Scientist: The target is phage holin, with this sequence: MWDITANIISVLLPLLTAFAGWAAAKLRTSGKRDRALEAGVKMMLRERIIDLGMHYIDRQEIPPFALETIKGMHAAYIELGDGDRSVSIIVERCKNLPIVNGG

The starting minibinder is: SKLEYLKRLKAFAEQVISLLKMFMKFTLEDLKEASDEEDIAELKQDYKDLEGFLKQFQETVAAEEAEIAVQEEIEAAEAAQ

Predicted complex (target, then binder):
């Protein structure tokens, strides 16, 4: 049922946000640049933000934990360089969705 | 569907694991070249941080694999009805 799926998501999404934040800080502040690693992290964040964001936009409502995760991933995505306008639009649309409990 | 969503989550976690291993490889390469004590200590801590992330993502993939197996049985049983 959704209990086990929600548990996996509740662990995976914060973990991704933590790793993305760590990676963004290291790639941005390091005197060493690695374009392949930077591109990989940006692509992963972009894919996850778009997929998760569109899921909730289609549902026209968003739980608080999902909104916080999308915002955290977006912050890390922005920290890695320039933002993608499409990503920013999706994040803003999620911010404007009705917030629902247990939804 | 729930099954497809679980599979996409697993695939994504596996991509992150590949990225983590790449970070760890480059960290080890940097460590071989480092000579300054502060740089060496920072790189060792980075590697330790990456090991922590890798373990957690691997545990998440294992949980996803178990959930996918259960969901496949449920959907197969429902399709047979």
């Amino acid at each position: 049922m959704w209990d086990i799926t929600a548990n996996i998501i509740s662990v995976l999404l914060p973990l991704l946000t933590a790793f993305a934040g760590w990676a963004a800080a290291k790639l941005r502040t390091s005197g060493k640049r690695d374009r392949a690693l930077e591109a990989g992290v940006k692509m992963m964040l972009r894919e996850r933000i778009i997929d998760l964001g569109m899921h909730y936009i289609d549902r026209q409502e968003i739980p608080p934990f999902a909104l916080e995760t999308i915002k955290g991933m977006h912050a890390a995505y922005i920290e890695l360089g320039d933002g993608d306008r499409s990503v920013s639009i999706i994040v803003e649309r999620c911010k404007n969705l009705p917030i629902v409990n247990g939804g | 569907s729930k099954l497809e969503y679980l599979k996409r989550l697993k695939a994504f976690a596996e991509q992150v694991i590949s990225l983590l291993k790449m970070f760890m490889k480059f960290t080890l390469e940097d460590l071989k070249e480092a000579s300054d004590e502060e740089d060496i200590a920072e790189l060792k801590q980075d590697y330790k941080d990456l090991e922590g992330f890798l373990k957690q993502f691997q545990e998440t993939v294992a949980a996803e694999e178990a959930e996918i197996a259960v969901q496949e049985e449920i959907e197969a049983a429902e399709a047979a009805q």

Colleague: The structures and the changes in binding described here are all predictions, not measurements.

Scientist: What does F26S do in the binder's first helix?

Colleague: The modelled interface holds steady, and the starting design remains the reference. F26 rests against target L37, while serine only grazes target R33. Binder L9 also shifts from target I9 to I8. The ring at position 26 seems dispensable.

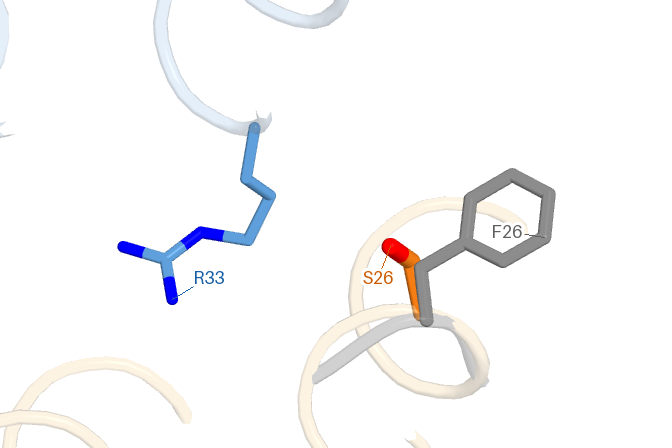
F26S near target R33, with the old binder overlaid on the new pose, the old side chain gray, the new one orange and the target blue. These views use one predicted model apiece and draw its polar contacts as dashes; the discussion ignores those that don't recur across predictions.

Scientist: And E67D, in the second helix?

Colleague: There is no real change, so it is not kept. Glutamate reaches target I4 and I8, while the shorter aspartate reaches only I4. Binder L19 also loses target F19, and binder T60 loses target L12, without evident cost.

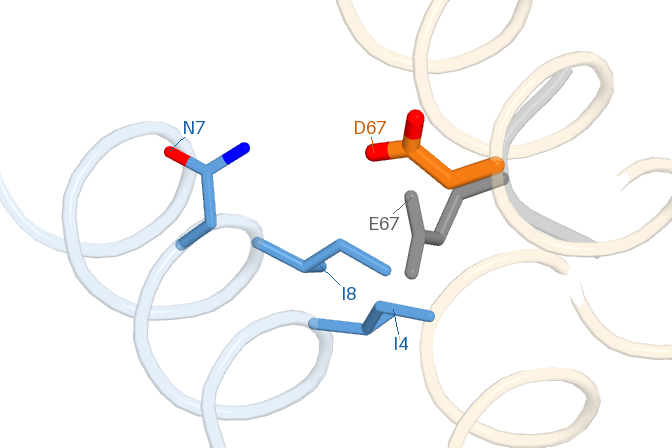
E67D beside target I4, N7 and I8, with the old binder overlaid on the new pose.

Scientist: What about V16M in the first helix with E42Y in the second?

Colleague: The modelled interface comes out level, and the reference stays. Methionine meets target F19 as valine does. Tyrosine gives up the salt bridge from E42 to target K26 and only brushes that area. Binder L19 and F23 lose some packing, while binder Y5 gains target F65, A66 and T69, so gains and losses may cancel.

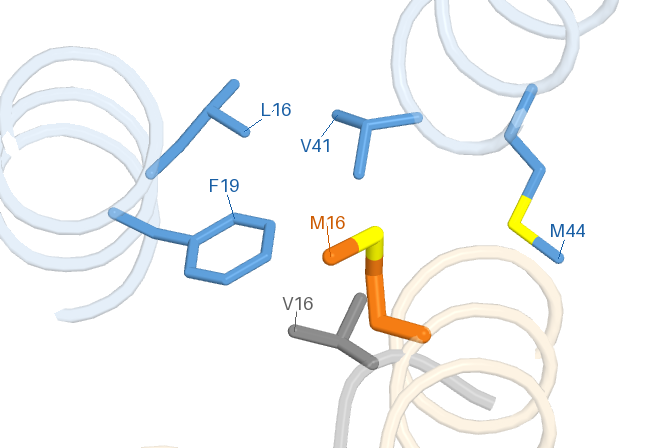
V16M among target L16, F19, V41 and M44.

Scientist: How does L20F fare in the first helix?

Colleague: The modelled interface deteriorates, and leucine stays. L20 lies against target F19, but the variant cannot be placed reliably, so its contacts are unknown. A rigid ring may be too bulky for that space.

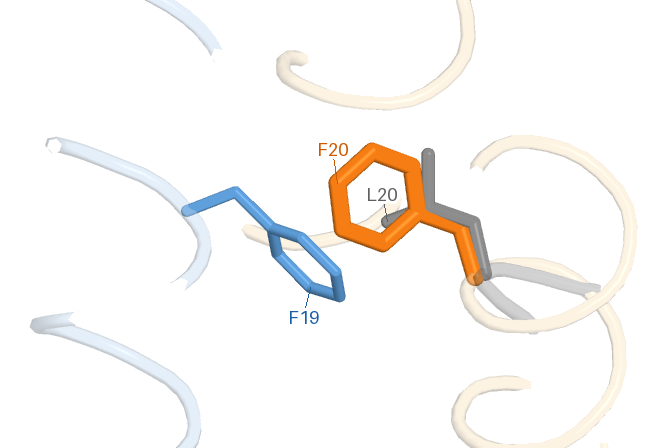
L20F beside target F19, with the variant overlaid on the reference pose.

Scientist: Suppose K2R, at the start of the first helix, comes with F53I in the second.

Colleague: That pair makes the modelled interface deteriorate and is dropped. In the reference, K2 only skims the target's N-terminus, while F53 sits against target A18, F19 and W22. The variant has no dependable pose. Losing the ring is a plausible cause, but the two mutations are not separated.

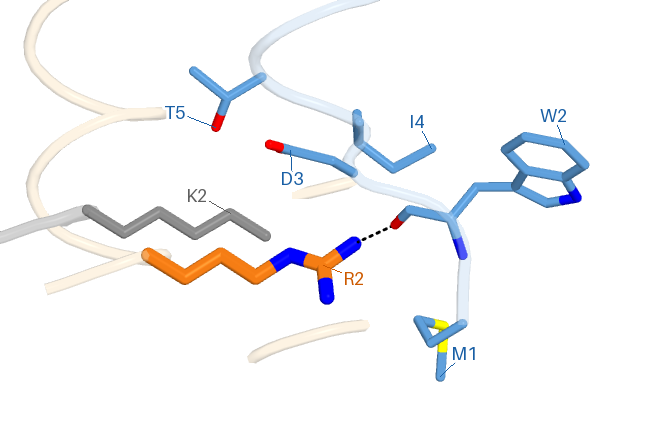
K2R near target M1, W2, D3, I4 and T5.

Scientist: What happens with E64L, in the second helix?

Colleague: The modelled interface improves, and this variant becomes the reference. Both side chains touch target I8, but leucine probably suits that nonpolar neighbour better than a carboxylate, which prefers water. A salt bridge also appears between binder D30 and target R33.

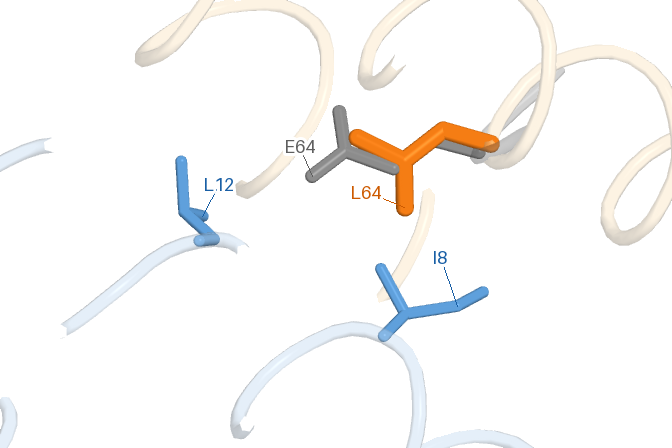
E64L beside target I8 and L12.

Scientist: And D49N, in the same helix?

Colleague: It makes little difference, so aspartate stays. D49 both touches target W22 and hydrogen bonds to it. Asparagine keeps only the packing, which suggests that the bond contributes little.

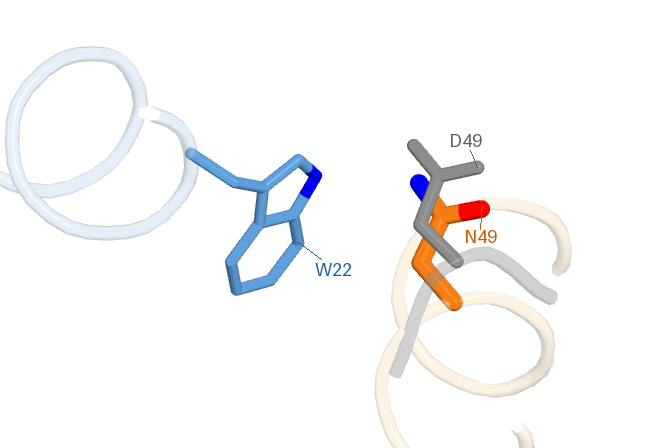
D49N beside target W22.

Scientist: What does Y5T do, early in the first helix?

Colleague: The modelled interface deteriorates, so the mutation is set aside. Y5 leans on target I9, and with threonine the binder's placement becomes uncertain. The shorter side chain may not reach I9, and threonine is also less favorable in a helix.

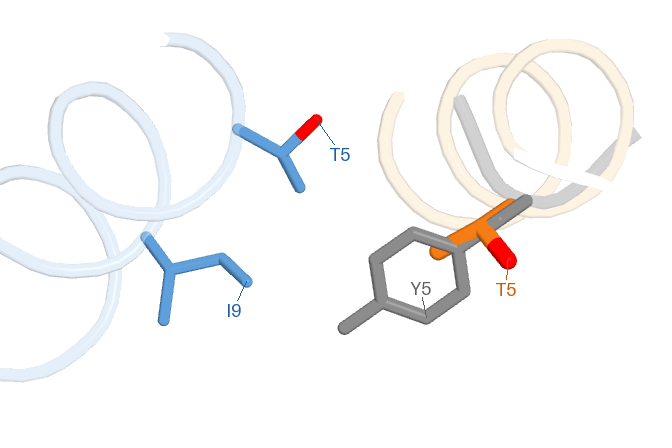
Y5T near target T5 and I9, with the variant overlaid on the reference pose.

Scientist: How about F53V alone?

Colleague: The deterioration is large, and the reference stands. F53 fits among target L15, A18, F19 and W22, whereas the valine variant has no trustworthy pose. Valine is probably too small to cover this broad, partly aromatic patch.

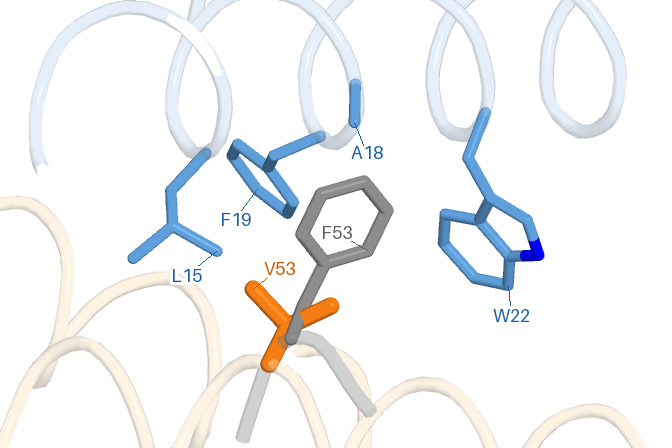
F53V among target L15, A18, F19 and W22.

Scientist: And F23Y, in the first helix, together with F53D?

Colleague: The modelled interface deteriorates sharply, and neither is kept. F23 normally contacts target F19, W22, A23, L27, L37 and V41. Tyrosine would bring a hydroxyl into that greasy site, and aspartate would put a charge where F53 sits. Either could hurt, and no reliable pose emerges to distinguish them.

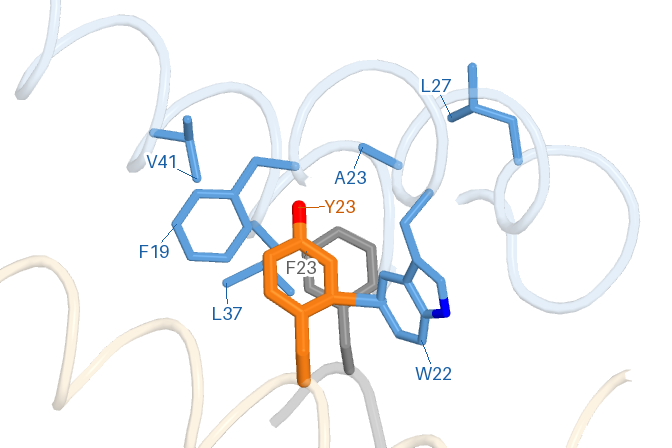
F23Y among target F19, W22, A23, L27, L37 and V41.

Scientist: What comes of Q56V, in the second helix?

Colleague: The modelled interface is essentially unchanged, and glutamine stays. Both residues touch target L15, so a more hydrophobic side chain brings no evident benefit here.

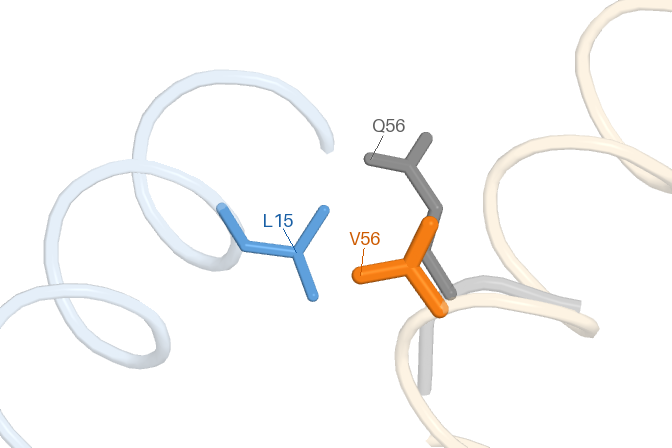
Q56V beside target L15.

Scientist: And E67V, farther along?

Colleague: This variant also ties with the reference and is not adopted. Valine keeps target I8 but loses I4, and binder L19 loses target G40. With aspartate tolerated too, position 67 looks permissive.

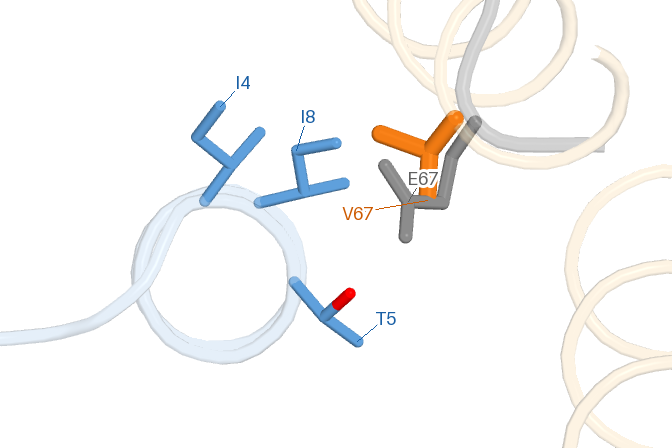
E67V near target I4, T5 and I8.

Scientist: What if F23Y is paired with F57D, in the second helix?

Colleague: A large deterioration follows, so the reference holds. F57 covers target L12, L15 and L16, and the variant cannot be positioned with confidence. Burying aspartate among leucines would probably be costly, but F23Y is never seen alone, so its share is unknown.

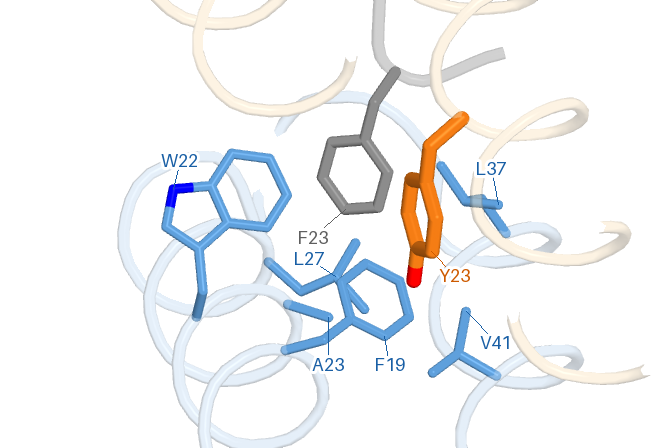
F23Y, from the variant with F57D, among target F19, W22, A23, L27, L37 and V41.

Scientist: How do L20I and F26S do together in the first helix?

Colleague: The modelled interface improves greatly, and both join E64L in the new reference. Isoleucine keeps leucine's contact with target F19. Serine gives up the ring's packing against target R33 and L37, leaving only glancing contacts. Binder D30 switches its salt bridge from target R33 to K32, and binder L19 loses target L37. F26S alone is neutral in the starting design, which points to L20I or the combination, but the contacts do not explain so large a gain.

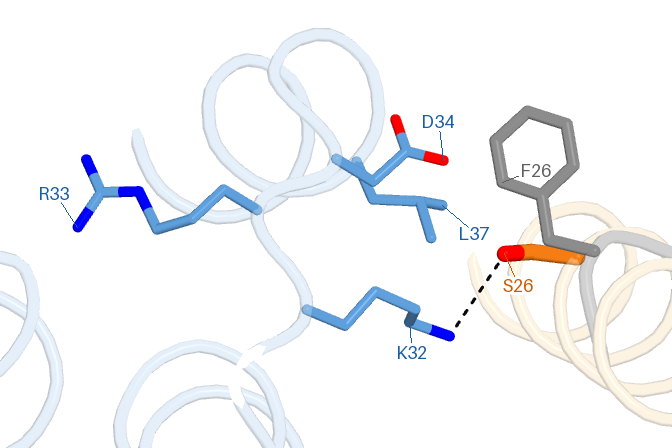
F26S near target K32, R33, D34 and L37.

Scientist: What about Q15Y, also in the first helix?

Colleague: The modelled interface stays about level, so Q15 remains. Glutamine hardly reaches target E47, while tyrosine lies against target M44 and hydrogen bonds to the backbone of target G40. Extra contacts need not mean stronger predicted binding.

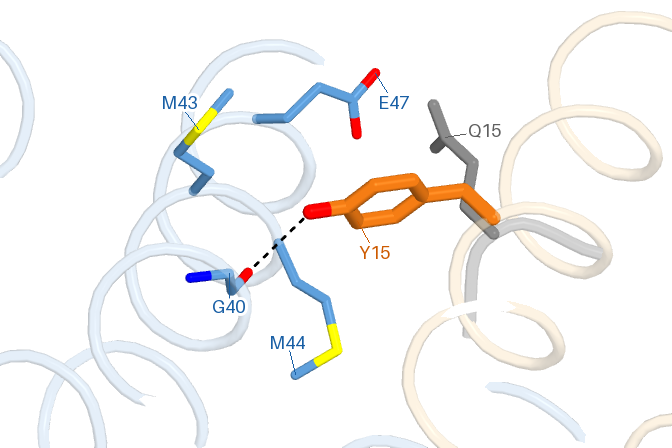
Q15Y near target G40, M43, M44 and E47.

Scientist: And V16A next door?

Colleague: Little changes overall, and valine is retained. V16 contacts target F19 and M44, which alanine scarcely reaches. Binder Q15 picks up M44, perhaps compensating, while binder D30 loses its salt bridge and binder E67 loses target I4.

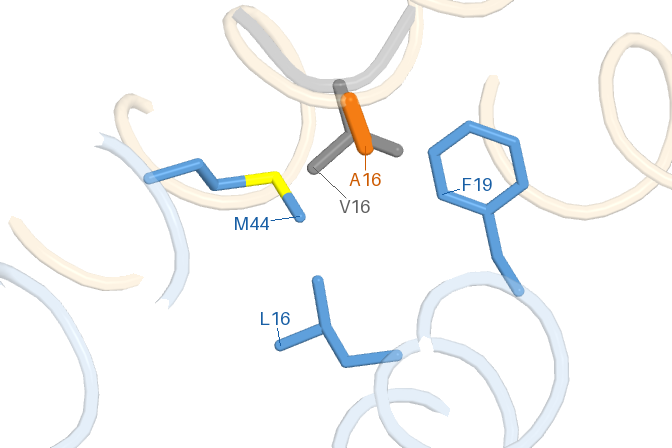
V16A near target L16, F19 and M44.

Scientist: What does T60F do in the second helix?

Colleague: It makes the modelled interface deteriorate and is not kept. Threonine touches target L12, and phenylalanine adds target I8 and V11. Binder D30 gains a salt bridge to target R33, but binder L6, L9 and F53 lose target T5, I9 and L15, respectively. The ring may gain its own contacts by prying others apart.

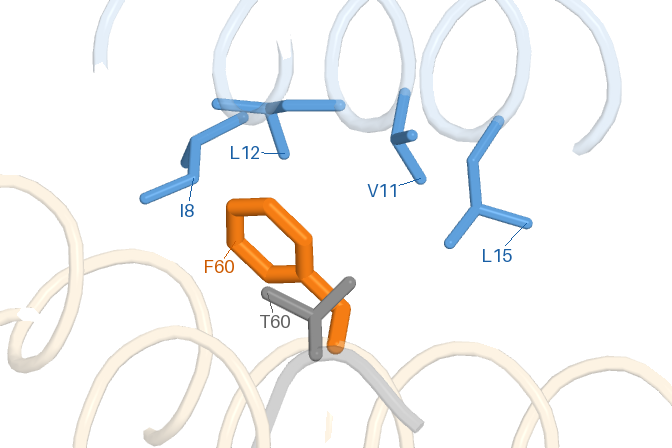
T60F among target I8, V11, L12 and L15.

Scientist: And F12A, in the first helix?

Colleague: Here the modelled interface improves, giving a new reference. F12 contacts target L12, L16 and R48, and alanine keeps only R48. However, binder Q15 now rests on target M44 and hydrogen bonds to target E47 and R48. Removing the ring may let this stretch of helix settle against the target.

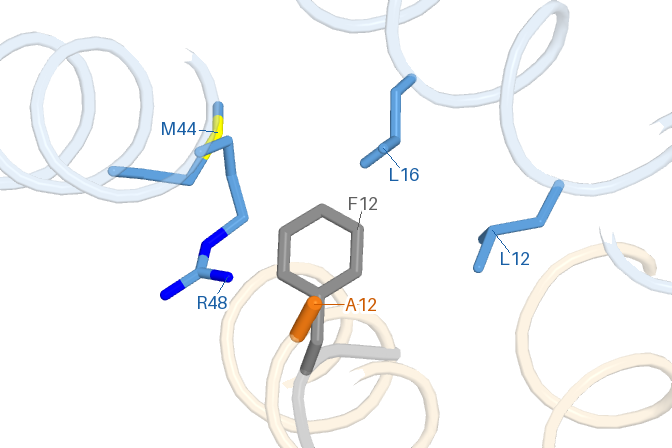
F12A near target L12, L16, M44 and R48.

Scientist: What about M22I in the first helix with F57I in the second?

Colleague: The modelled interface deteriorates, and both are discarded. Position 22 keeps target L37. Position 57 keeps target L15 and L16 but loses L12 and F19. Binder L9 also loses target L12, although binder A13 gains it and binder V16 gains target L16. The shorter reach at 57 is a possible cause, though neither mutation is isolated.

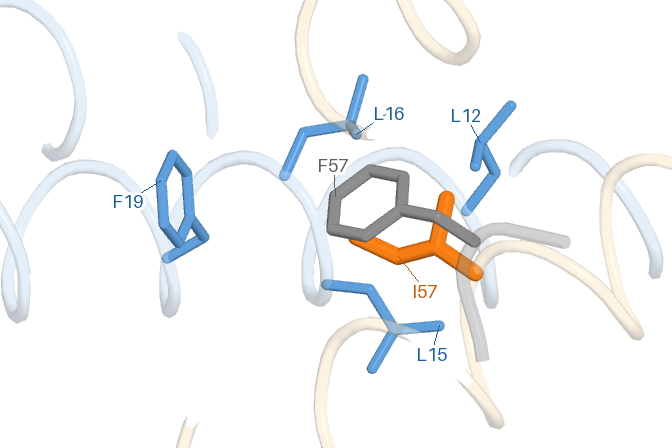
F57I among target L12, L15, L16 and F19.

Scientist: Which variant ranks highest overall?

Colleague: The one carrying F12A, L20I, F26S and E64L. Its interface is confidently predicted and greatly improved over the start. Its sequence is: SKLEYLKRLKAAAEQVISLIKMFMKSTLEDLKEASDEEDIAELKQDYKDLEGFLKQFQETVAALEAEIAVQEEIEAAEAAQ

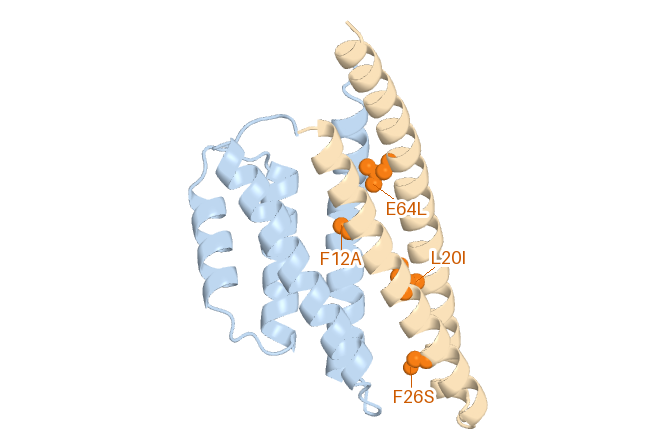
The whole final complex, with the target pale blue, the binder pale orange and the side chains that differ from the start as orange spheres.

Scientist: So what does this target want from a binder?

Colleague: The predictions favor a hydrophobic face across two helices, centred on target F19 and W22. Binder F23, F53 and F57 supply broad aromatic packing, with the clearest evidence for F53, the only one changed alone. Around them, the models favor tyrosine at 5, an aliphatic residue at 20 and leucine at 64. Isoleucine at 20 does best in a variant that also has serine at 26. A small residue at 12 appears to help binder Q15 reach target E47 and R48.

Binder E42 and D46 form salt bridges with target K26, though the first seems expendable, and binder positions 15, 16, 49, 56 and 67 tolerate the substitutions tried. The predictions argue against shrinking the central aromatics or making them polar, and against phenylalanine at 12, 20 or 60, where extra bulk seems to spoil the fit.